# Strand, turn and helix against a glyoxalase-family protein

The target is a glyoxalase/bleomycin resistance/dioxygenase family protein from Actinomycetes, and the sequence here may be one domain of it. The binder is a minibinder of 89 residues.

Target sequence: MSDPKPVGVTLLVLYSPQLEECWRFYQGLGLDFAAERHGQGPEHYAAVLPNGMVFELYPARPGRQTDALRLGLAVDGSTATPPLTPGRHILTDPDGRTVEVHST

Starting binder sequence: MSLKNRANIEVPLEFKSGEKKTLVARTLREILRKAEKEVAGGKVAELHMVITDLKGKVLSEVKMKNPQLKYIRVYFERIARAAYEELAQ

A model of the two together, with the target as the first chain:
């Protein structure tokens, strides 16, 4: 009997009225974004993580952003901008979301 | 899903030297093969993939700085799917 396939997160989309600020914040943690546009939709940013998950940032009007959310990220702190010492850091993204960073 | 005879695929490249080159193809498979070969050399500074319909309207696009060989297939597939969805409307 084969093992069951695990459930995985394949896509996360954050909506932000401060798109460029969010892009800088998450890029500084090591996410490698490409700028994309699909059809007549807005230009947005997408990063493919090593595990294949896609992390996206989309524009939103004020009040229509992804609200309360807590993200956990494993980060190479030595290459972060600004650099992070090893250990746990609690950061706040430009839209007020909590980002728990485990820096190595 | 196929874009052949419904769309054009172009991939402008800028190399770290400043040299520019544009790859063209009619299929996702062909453009991926060409792009992977160029990116494998480690000298591409920026890659821009643009898919247009036969009237010249941009259907989808992506721009990658310092593209990594292991990720370009995922982005190309995403952008091709988006273009196909636009054509289906």

The site centres on a target strand running from A34 to H38. Beside it lie the strand residues A46, A47, V48 and L49, with V54 and E56 close by. Loop residues D32, F33, G39, Q40, E43 and P50 complete the surface. It is a mixed site: small and nonpolar residues in one area, and charged ones, notably E36, R37 and E56, in another.

The binder meets it with its strand 4, its helix 2 and the loop between them. In the starting model, the backbone of L59, E61 and K63 bonds to the backbone of G39, R37 and A35. From the helix, V74 and Y75 cover V48, R78 pairs its charge with E36 and E56, and I79, A82 and E86 rest on E36, H38 and G39.

Structures and outcomes alike are computed, not measured: each effect comes from comparing how a structure prediction model rates the interface before and after a change. Each candidate is compared with the reference, meaning the best design so far.

## The pairing strand

Problem: Positions 59 and 61 both sit in strand 4 of the binder. Does L59→M + E61→D strengthen how the binder holds onto the target?

Solution: No, predicted binding gets much weaker, and the reference stands. In the reference, both residues make backbone hydrogen bonds, L59 with G39 and E61 with R37. The candidate's complex is not modelled with enough confidence to read any contacts at either position. Both substitutions are modest in chemistry, and since they came together, neither can be singled out.

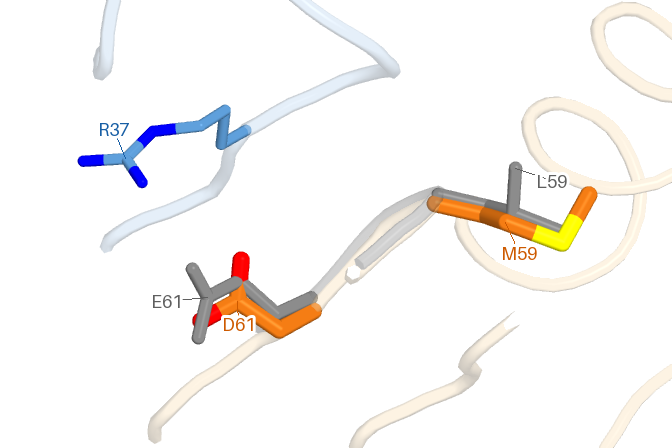
L59→M and E61→D in close-up, with the old side chains gray, the new ones orange and target residue R37 blue. Only one of the repeated predictions is pictured each time, with dashes for its possible hydrogen bonds; some don't hold up in repeat predictions, and the text doesn't count them.

Problem: Now take position 59 alone and give it a large aromatic ring. Does L59→F strengthen or weaken the complex with the target?

Solution: It does neither; predicted binding is about the same, and the reference is kept. The backbone hydrogen bond with G39 is there before and after. That bond does not depend directly on the side chain, which probably explains why this exchange costs little here.

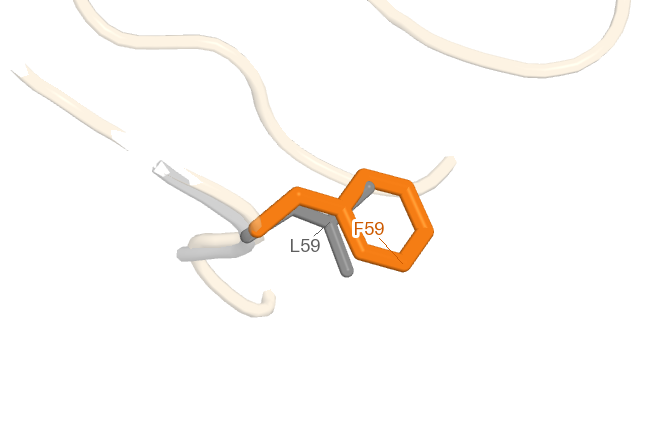
L59→F in close-up, with no target residue close enough to be drawn.

## The helix and the loop before it

Problem: Y75 and E86 lie on helix 2. Consider whether Y75→G + E86→D tends to improve or spoil binding to the target.

Solution: It tends to spoil it, by a large predicted margin, so the reference is unchanged. Y75 packs against A34, A46 and V48, and its side chain hydrogen-bonds to the backbone of D32, A46 and V48. E86 rests on G39. No trustworthy contacts can be read for the candidate. Glycine has no side chain to replace what tyrosine does, which plausibly matters, but E86→D changed too and its share is unknown.

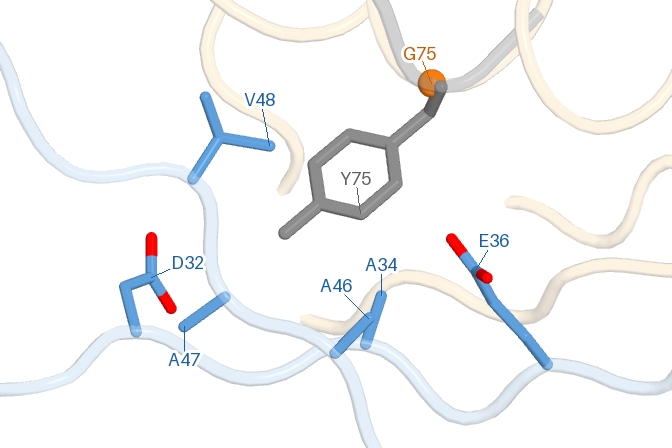
Y75→G in close-up, with target residues D32, A34, E36, A46, A47 and V48.

Problem: Y71 sits in the loop just before helix 2. Does Y71→W strengthen how the binder holds onto the target?

Solution: No, predicted binding stays roughly where it was, and the reference carries on. Y71 only grazes V48 and P50. W71 packs more firmly on V48 and adds a hydrogen bond to D32, while the neighbouring Q68 loses its own hydrogen bond to D32. The likely reading is a trade: one polar contact with D32 replaces another.

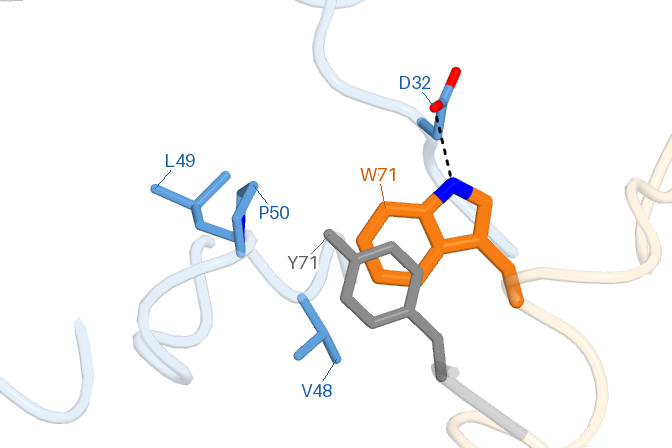
Y71→W in close-up, with target residues D32, V48, L49 and P50.

## Around the glutamates

Problem: Return to position 61 in strand 4 and swap a negative charge for a nonpolar side chain. Does E61→L strengthen or weaken the complex with the target?

Solution: It strengthens it, by a plain predicted margin, and the candidate becomes the reference. The backbone hydrogen bond with R37 survives. The leucine side chain now packs on E36 and R37, and K63 gains a salt bridge with the target's E43. The added packing may account for the gain, though the new salt bridge nearby could contribute as well.

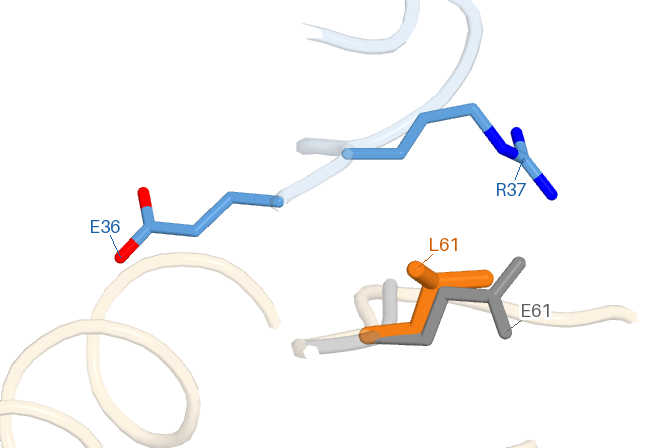
E61→L in close-up, with target residues E36 and R37.

Problem: R78 is a positively charged residue on helix 2. Consider whether R78→M tends to improve or spoil binding to the target.

Solution: It tends to spoil it, and the predicted loss is large; the reference holds. R78 forms salt bridges with E36 and E56 and also packs on V54. M78 keeps the contact with V54 but cannot pair with either glutamate. The inference is direct: two negative charges on the target are left without their positive partner.

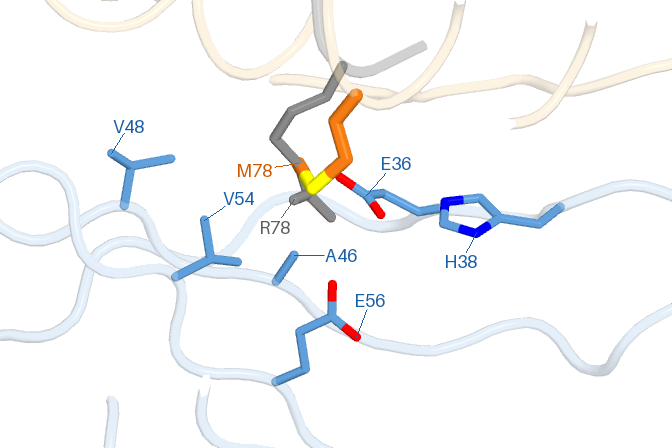
R78→M in close-up, with target residues E36, H38, A46, V48, V54 and E56.

Problem: Positions 79 and 82 are further along the same helix. Does I79→M + A82→Y strengthen how the binder holds onto the target?

Solution: Yes, it strengthens predicted binding, and this pair joins the reference. The partners do not change: position 79 packs on E36 and position 82 on H38, before and after. Tyrosine is much larger than alanine and can offer H38 an aromatic surface, which may help. The two substitutions arrived together, so the gain belongs to the pair.

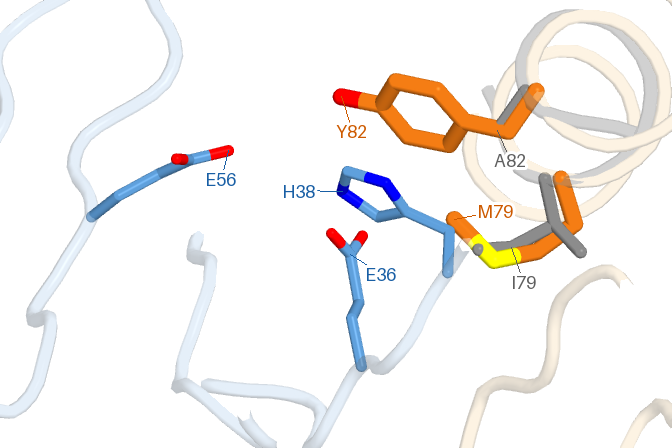
I79→M and A82→Y in close-up, with target residues E36, H38 and E56.

## The turn and the strand's end

Problem: L3 lies in a loop near the start of the binder, P67 in the loop after strand 4. Does L3→K + P67→N strengthen or weaken the complex with the target?

Solution: It strengthens it in the prediction, and both substitutions are carried forward. Position 3 has no steady target contact either way, while N67 now just reaches D32. Around it, Q68 exchanges a hydrogen bond to the side chain of D32 for packing on D32 and F33 and a hydrogen bond to the backbone of F33. Y75 loses its bonds to the backbone of D32 and V48. With gains and losses mixed, the contacts do not settle why the candidate does better.

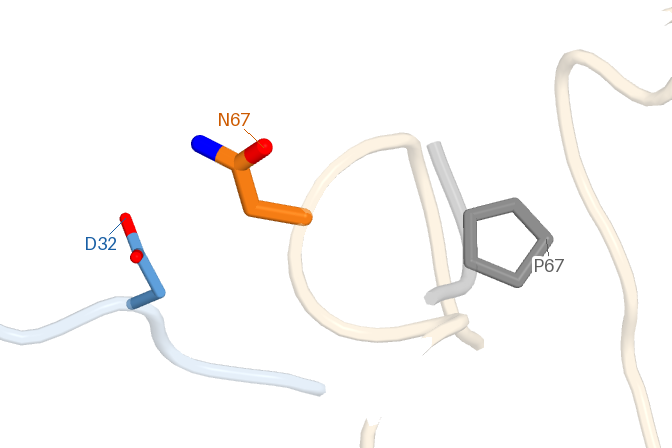
P67→N in close-up, the old binder laid onto the new pose, with target residue D32.

Problem: K65 is at the end of strand 4. Consider whether K65→G tends to improve or spoil binding to the target.

Solution: It tends to improve it, the prediction says, and G65 enters the reference. Yet neither lysine nor glycine has a steady contact with the target. The contacts offer no explanation, so this result is best remembered as an observation without a mechanism.

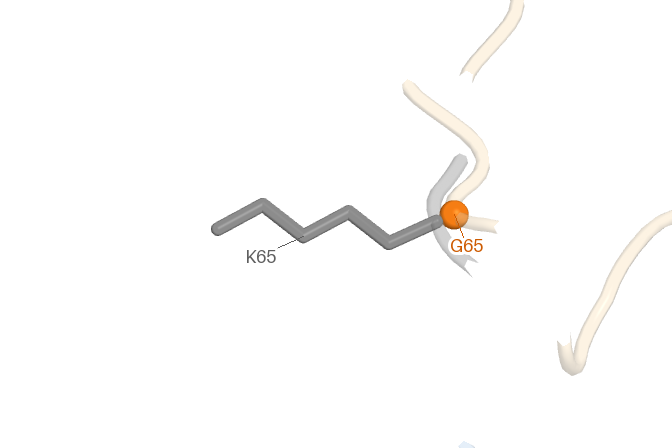
K65→G in close-up, with no target residue close enough to be drawn.

## Strand and loop, revisited

Problem: Try phenylalanine at position 59 once more, now that the surroundings have changed. Does L59→F strengthen how the binder holds onto the target?

Solution: No, predicted binding gets much weaker, and leucine stays in the reference. F59 still has its backbone hydrogen bond with G39. What disappears is nearby: S60 no longer packs on H38, nor E86 on G39. Perhaps the bulkier ring is harder to accommodate in this version of the binder. The same substitution was neutral in the starting design, so its effect depends on context.

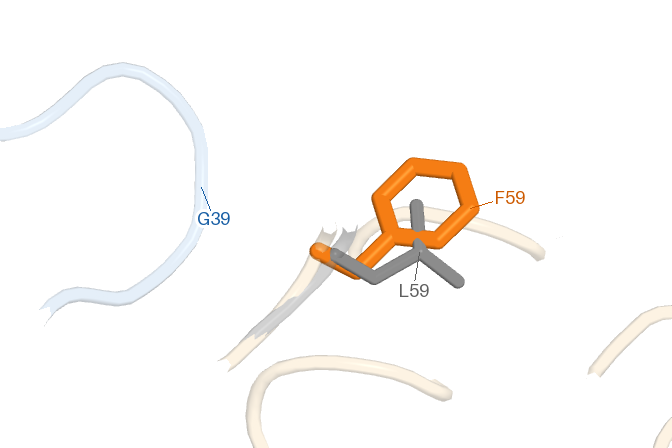
L59→F in close-up, with target residue G39.

Problem: At loop position 71, replace the aromatic ring with a small nonpolar side chain. Does Y71→V strengthen or weaken the complex with the target?

Solution: It weakens it, by a plain predicted margin, and the reference keeps its tyrosine. Y71 packs on V48; V71 scarcely reaches it. N67 gains a hydrogen bond to D32 and Q68 one to the backbone of D32, but Q68 gives up its packing on D32 and F33. Valine is smaller and covers less of V48, a likely reason for the loss.

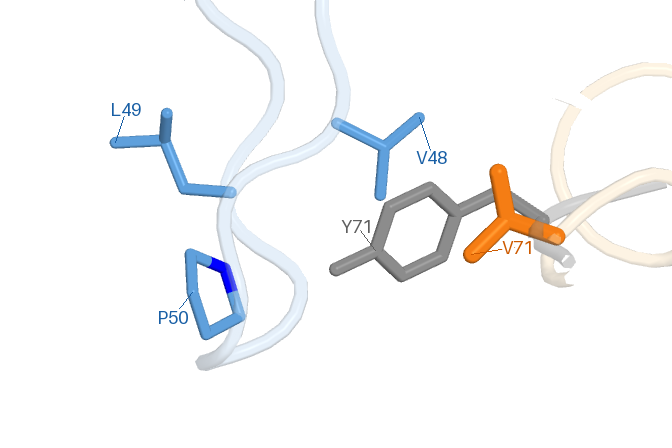
Y71→V in close-up, with target residues V48, L49 and P50.

Problem: One substitution enlarges a strand residue, the other shrinks a helix residue. Consider whether V62→I + Y82→A tends to improve or spoil binding to the target.

Solution: It tends to spoil it, with a large predicted loss, so the reference remains. I62 reaches A34 as well as E36, and Y75 gains a hydrogen bond to the backbone of V48. A82 still touches H38, but S60 no longer does. Less cover over H38 is a plausible cause, though V62→I cannot be cleared of blame.

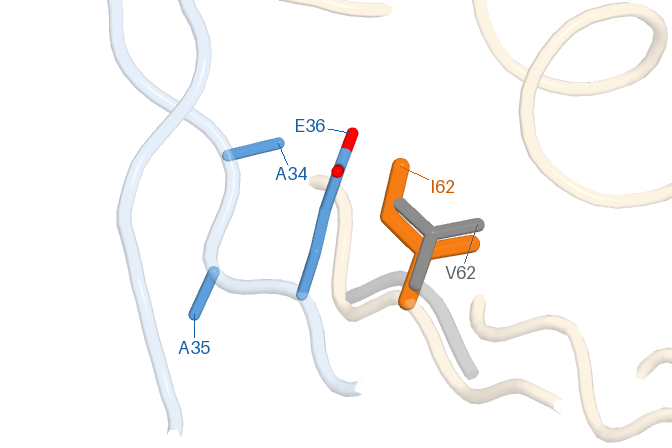
V62→I in close-up, with target residues A34, A35 and E36.

Problem: Both 59 and 61 now change to other nonpolar residues. Does L59→I + L61→F strengthen how the binder holds onto the target?

Solution: No, predicted binding gets weaker, and both leucines stay. The two backbone hydrogen bonds, with G39 and R37, persist. F61 even packs on E36, R37 and E43, and E86 gains a hydrogen bond to Q40. More contacts, then, but a poorer prediction: the contacts do not explain it, and the two substitutions cannot be separated.

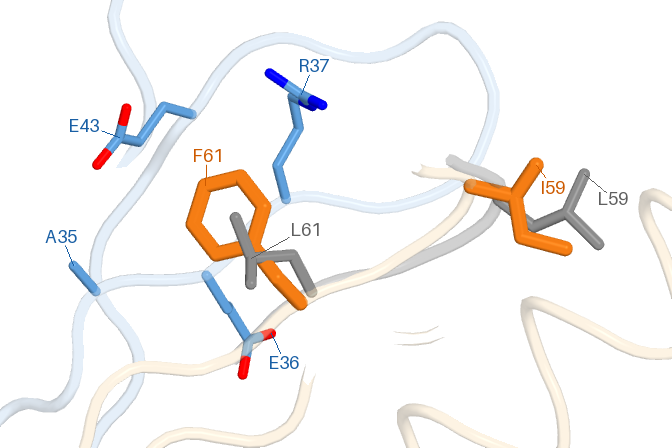
L59→I and L61→F in close-up, with target residues A35, E36, R37 and E43.

## Charges at the rim

Problem: E86 is on helix 2, facing the loop at G39. Does E86→I strengthen or weaken the complex with the target?

Solution: It does neither; the prediction barely moves, and the reference keeps glutamate. Both side chains pack on G39. Glycine carries no side-chain charge to pair with, so losing the glutamate's charge probably matters little here.

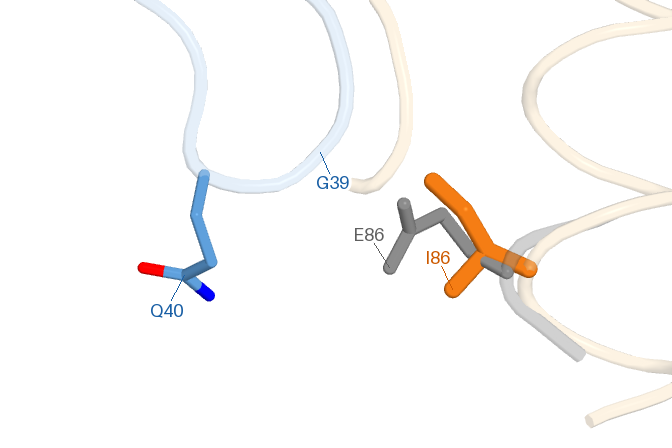
E86→I in close-up, with target residues G39 and Q40.

Problem: Position 61 can also go back to its original residue. Consider whether L61→E tends to improve or spoil binding to the target.

Solution: It seems to do neither in the prediction, and leucine is retained. The backbone hydrogen bond with R37 is kept, and E61 adds a salt bridge with the same residue. That opposite-charge pairing may make up for the nonpolar side chain that is lost. The earlier advantage of leucine therefore does not reappear in this context.

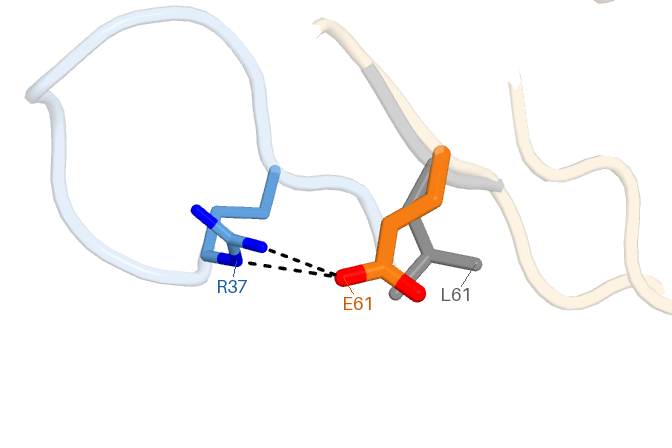
L61→E in close-up, with target residue R37.

Problem: N67, in the loop, lies near an acidic target residue. Does N67→R strengthen how the binder holds onto the target?

Solution: No, predicted binding stays roughly where it was, and asparagine stays. Both residues pack on D32, and R67 adds a salt bridge with it. A charge pair at an exposed edge can be largely offset by the water each partner gives up, which may be why the extra contact brings no gain.

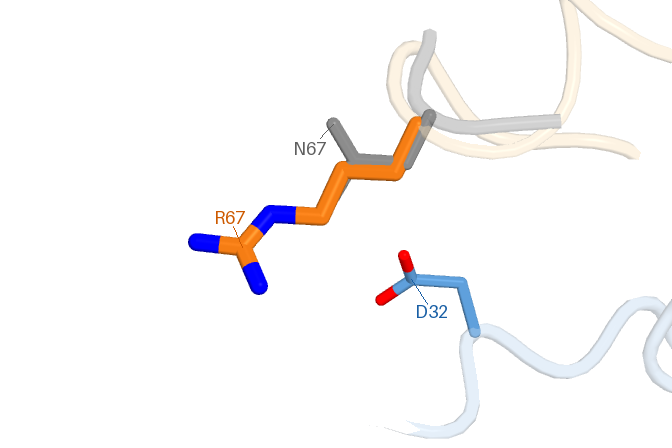
N67→R in close-up, with target residue D32.

## The helix face and its neighbours

Problem: M79 is a flexible, nonpolar residue on helix 2. Does M79→H strengthen or weaken the complex with the target?

Solution: It weakens it, by a large predicted margin, and methionine remains. H79 packs on E36 and H38 and hydrogen-bonds to E36, where M79 only packs on E36. Meanwhile, S60 loses H38 and E86 loses G39. One new polar contact apparently does not repay the disturbance around it.

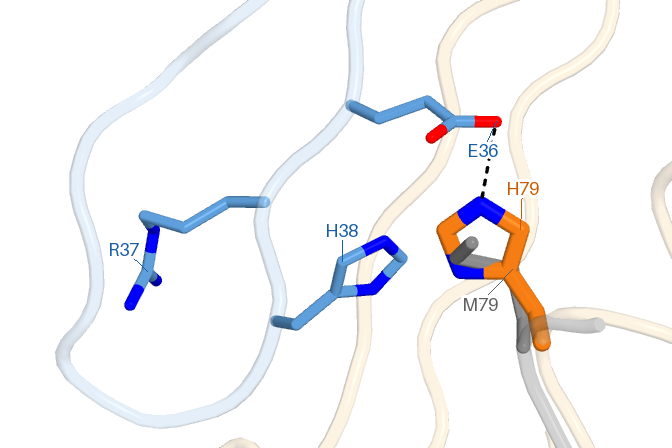
M79→H in close-up, with target residues E36, R37 and H38.

Problem: Shorten the loop residue Q68 and place a negative charge at position 79. Consider whether Q68→N + M79→E tends to improve or spoil binding to the target.

Solution: It tends to spoil it, again with a large predicted loss, and the reference is untouched. Q68 packs on D32, F33 and A34; N68 has no steady contact. E79 brings a negative charge close to the target's E36, and the whole pose shifts, with S60 and E86 losing their contacts. Repulsion between like charges is a likely contributor, but the shorter side chain at 68 may share the blame.

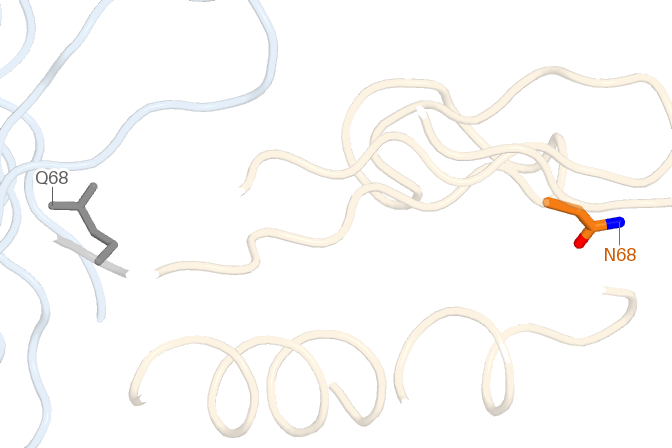
Q68→N in close-up, the old binder laid onto the new pose, with no target residue close enough to be drawn.

Problem: One substitution is in strand 4, and the other removes only a hydroxyl group from helix 2. Does K63→H + Y75→F strengthen how the binder holds onto the target?

Solution: No, predicted binding gets much weaker, and the reference stands. H63 keeps the backbone hydrogen bond with A35. F75 still packs on A34, A46 and V48, and also touches E36, but it cannot make the side-chain hydrogen bond that Y75 gives to the backbone of A46. E86 also leaves G39. The missing hydroxyl is a reasonable suspect, not a proven one, since K63→H came with it.

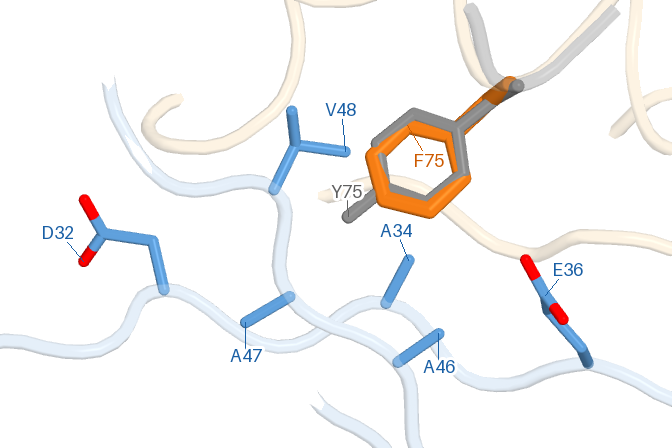
Y75→F in close-up, with target residues D32, A34, E36, A46, A47 and V48.

## The assembled interface

The best design overall is the reference as it stood after K65→G. It carries L3→K, E61→L, K65→G, P67→N, I79→M and A82→Y, and its predicted binding is far better than that of the starting design.

Final binder sequence: MSKKNRANIEVPLEFKSGEKKTLVARTLREILRKAEKEVAGGKVAELHMVITDLKGKVLSLVKMGNNQLKYIRVYFERMARYAYEELAQ

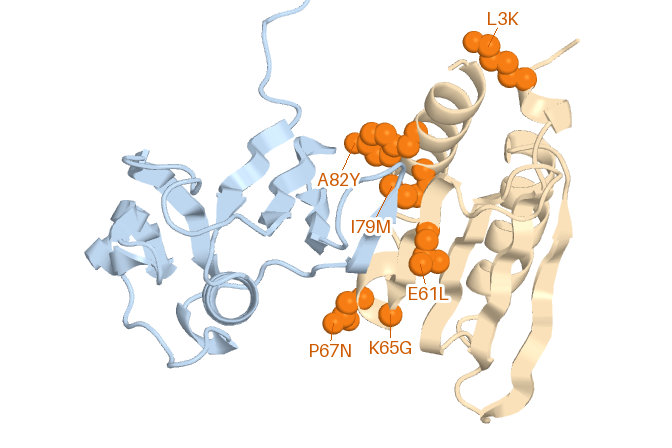
The whole final complex, with the target pale blue, the binder pale orange and the side chains that differ from the start shown as orange spheres.

## What this target wants from a binder

The predictions favor a strand laid along A34 to G39, with backbone hydrogen bonds from positions 59, 61 and 63. Those bonds are not sufficient, since several weaker candidates keep them. Leucine is the safest choice tried at 59; phenylalanine is neutral in one context and costly in another. Position 61 accepts leucine or glutamate.

On the helix, the clearest need is a positive charge at 78, facing E36 and E56. Position 79 favors methionine over histidine, and a negative charge there looks risky beside E36. Tyrosine at 82 suits H38, though it was only ever tested alongside other substitutions. Tyrosine at 75 combines nonpolar packing over A34, A46 and V48 with a polar group for the backbone of A46; both replacements did badly, each within a pair. Position 86 tolerates glutamate or isoleucine.

In the loop, position 71 wants an aromatic ring over V48, tyrosine or tryptophan, rather than valine. Glutamine at 68 is worth keeping for its reach across D32, F33 and A34, with the caution that its replacement was never tested alone. Asparagine and arginine serve equally at 67. Glycine at 65 is favored without a visible reason.

What to avoid, then, is removing the charge that answers the glutamates, trimming the ring over V48, or judging a substitution by its contact count alone.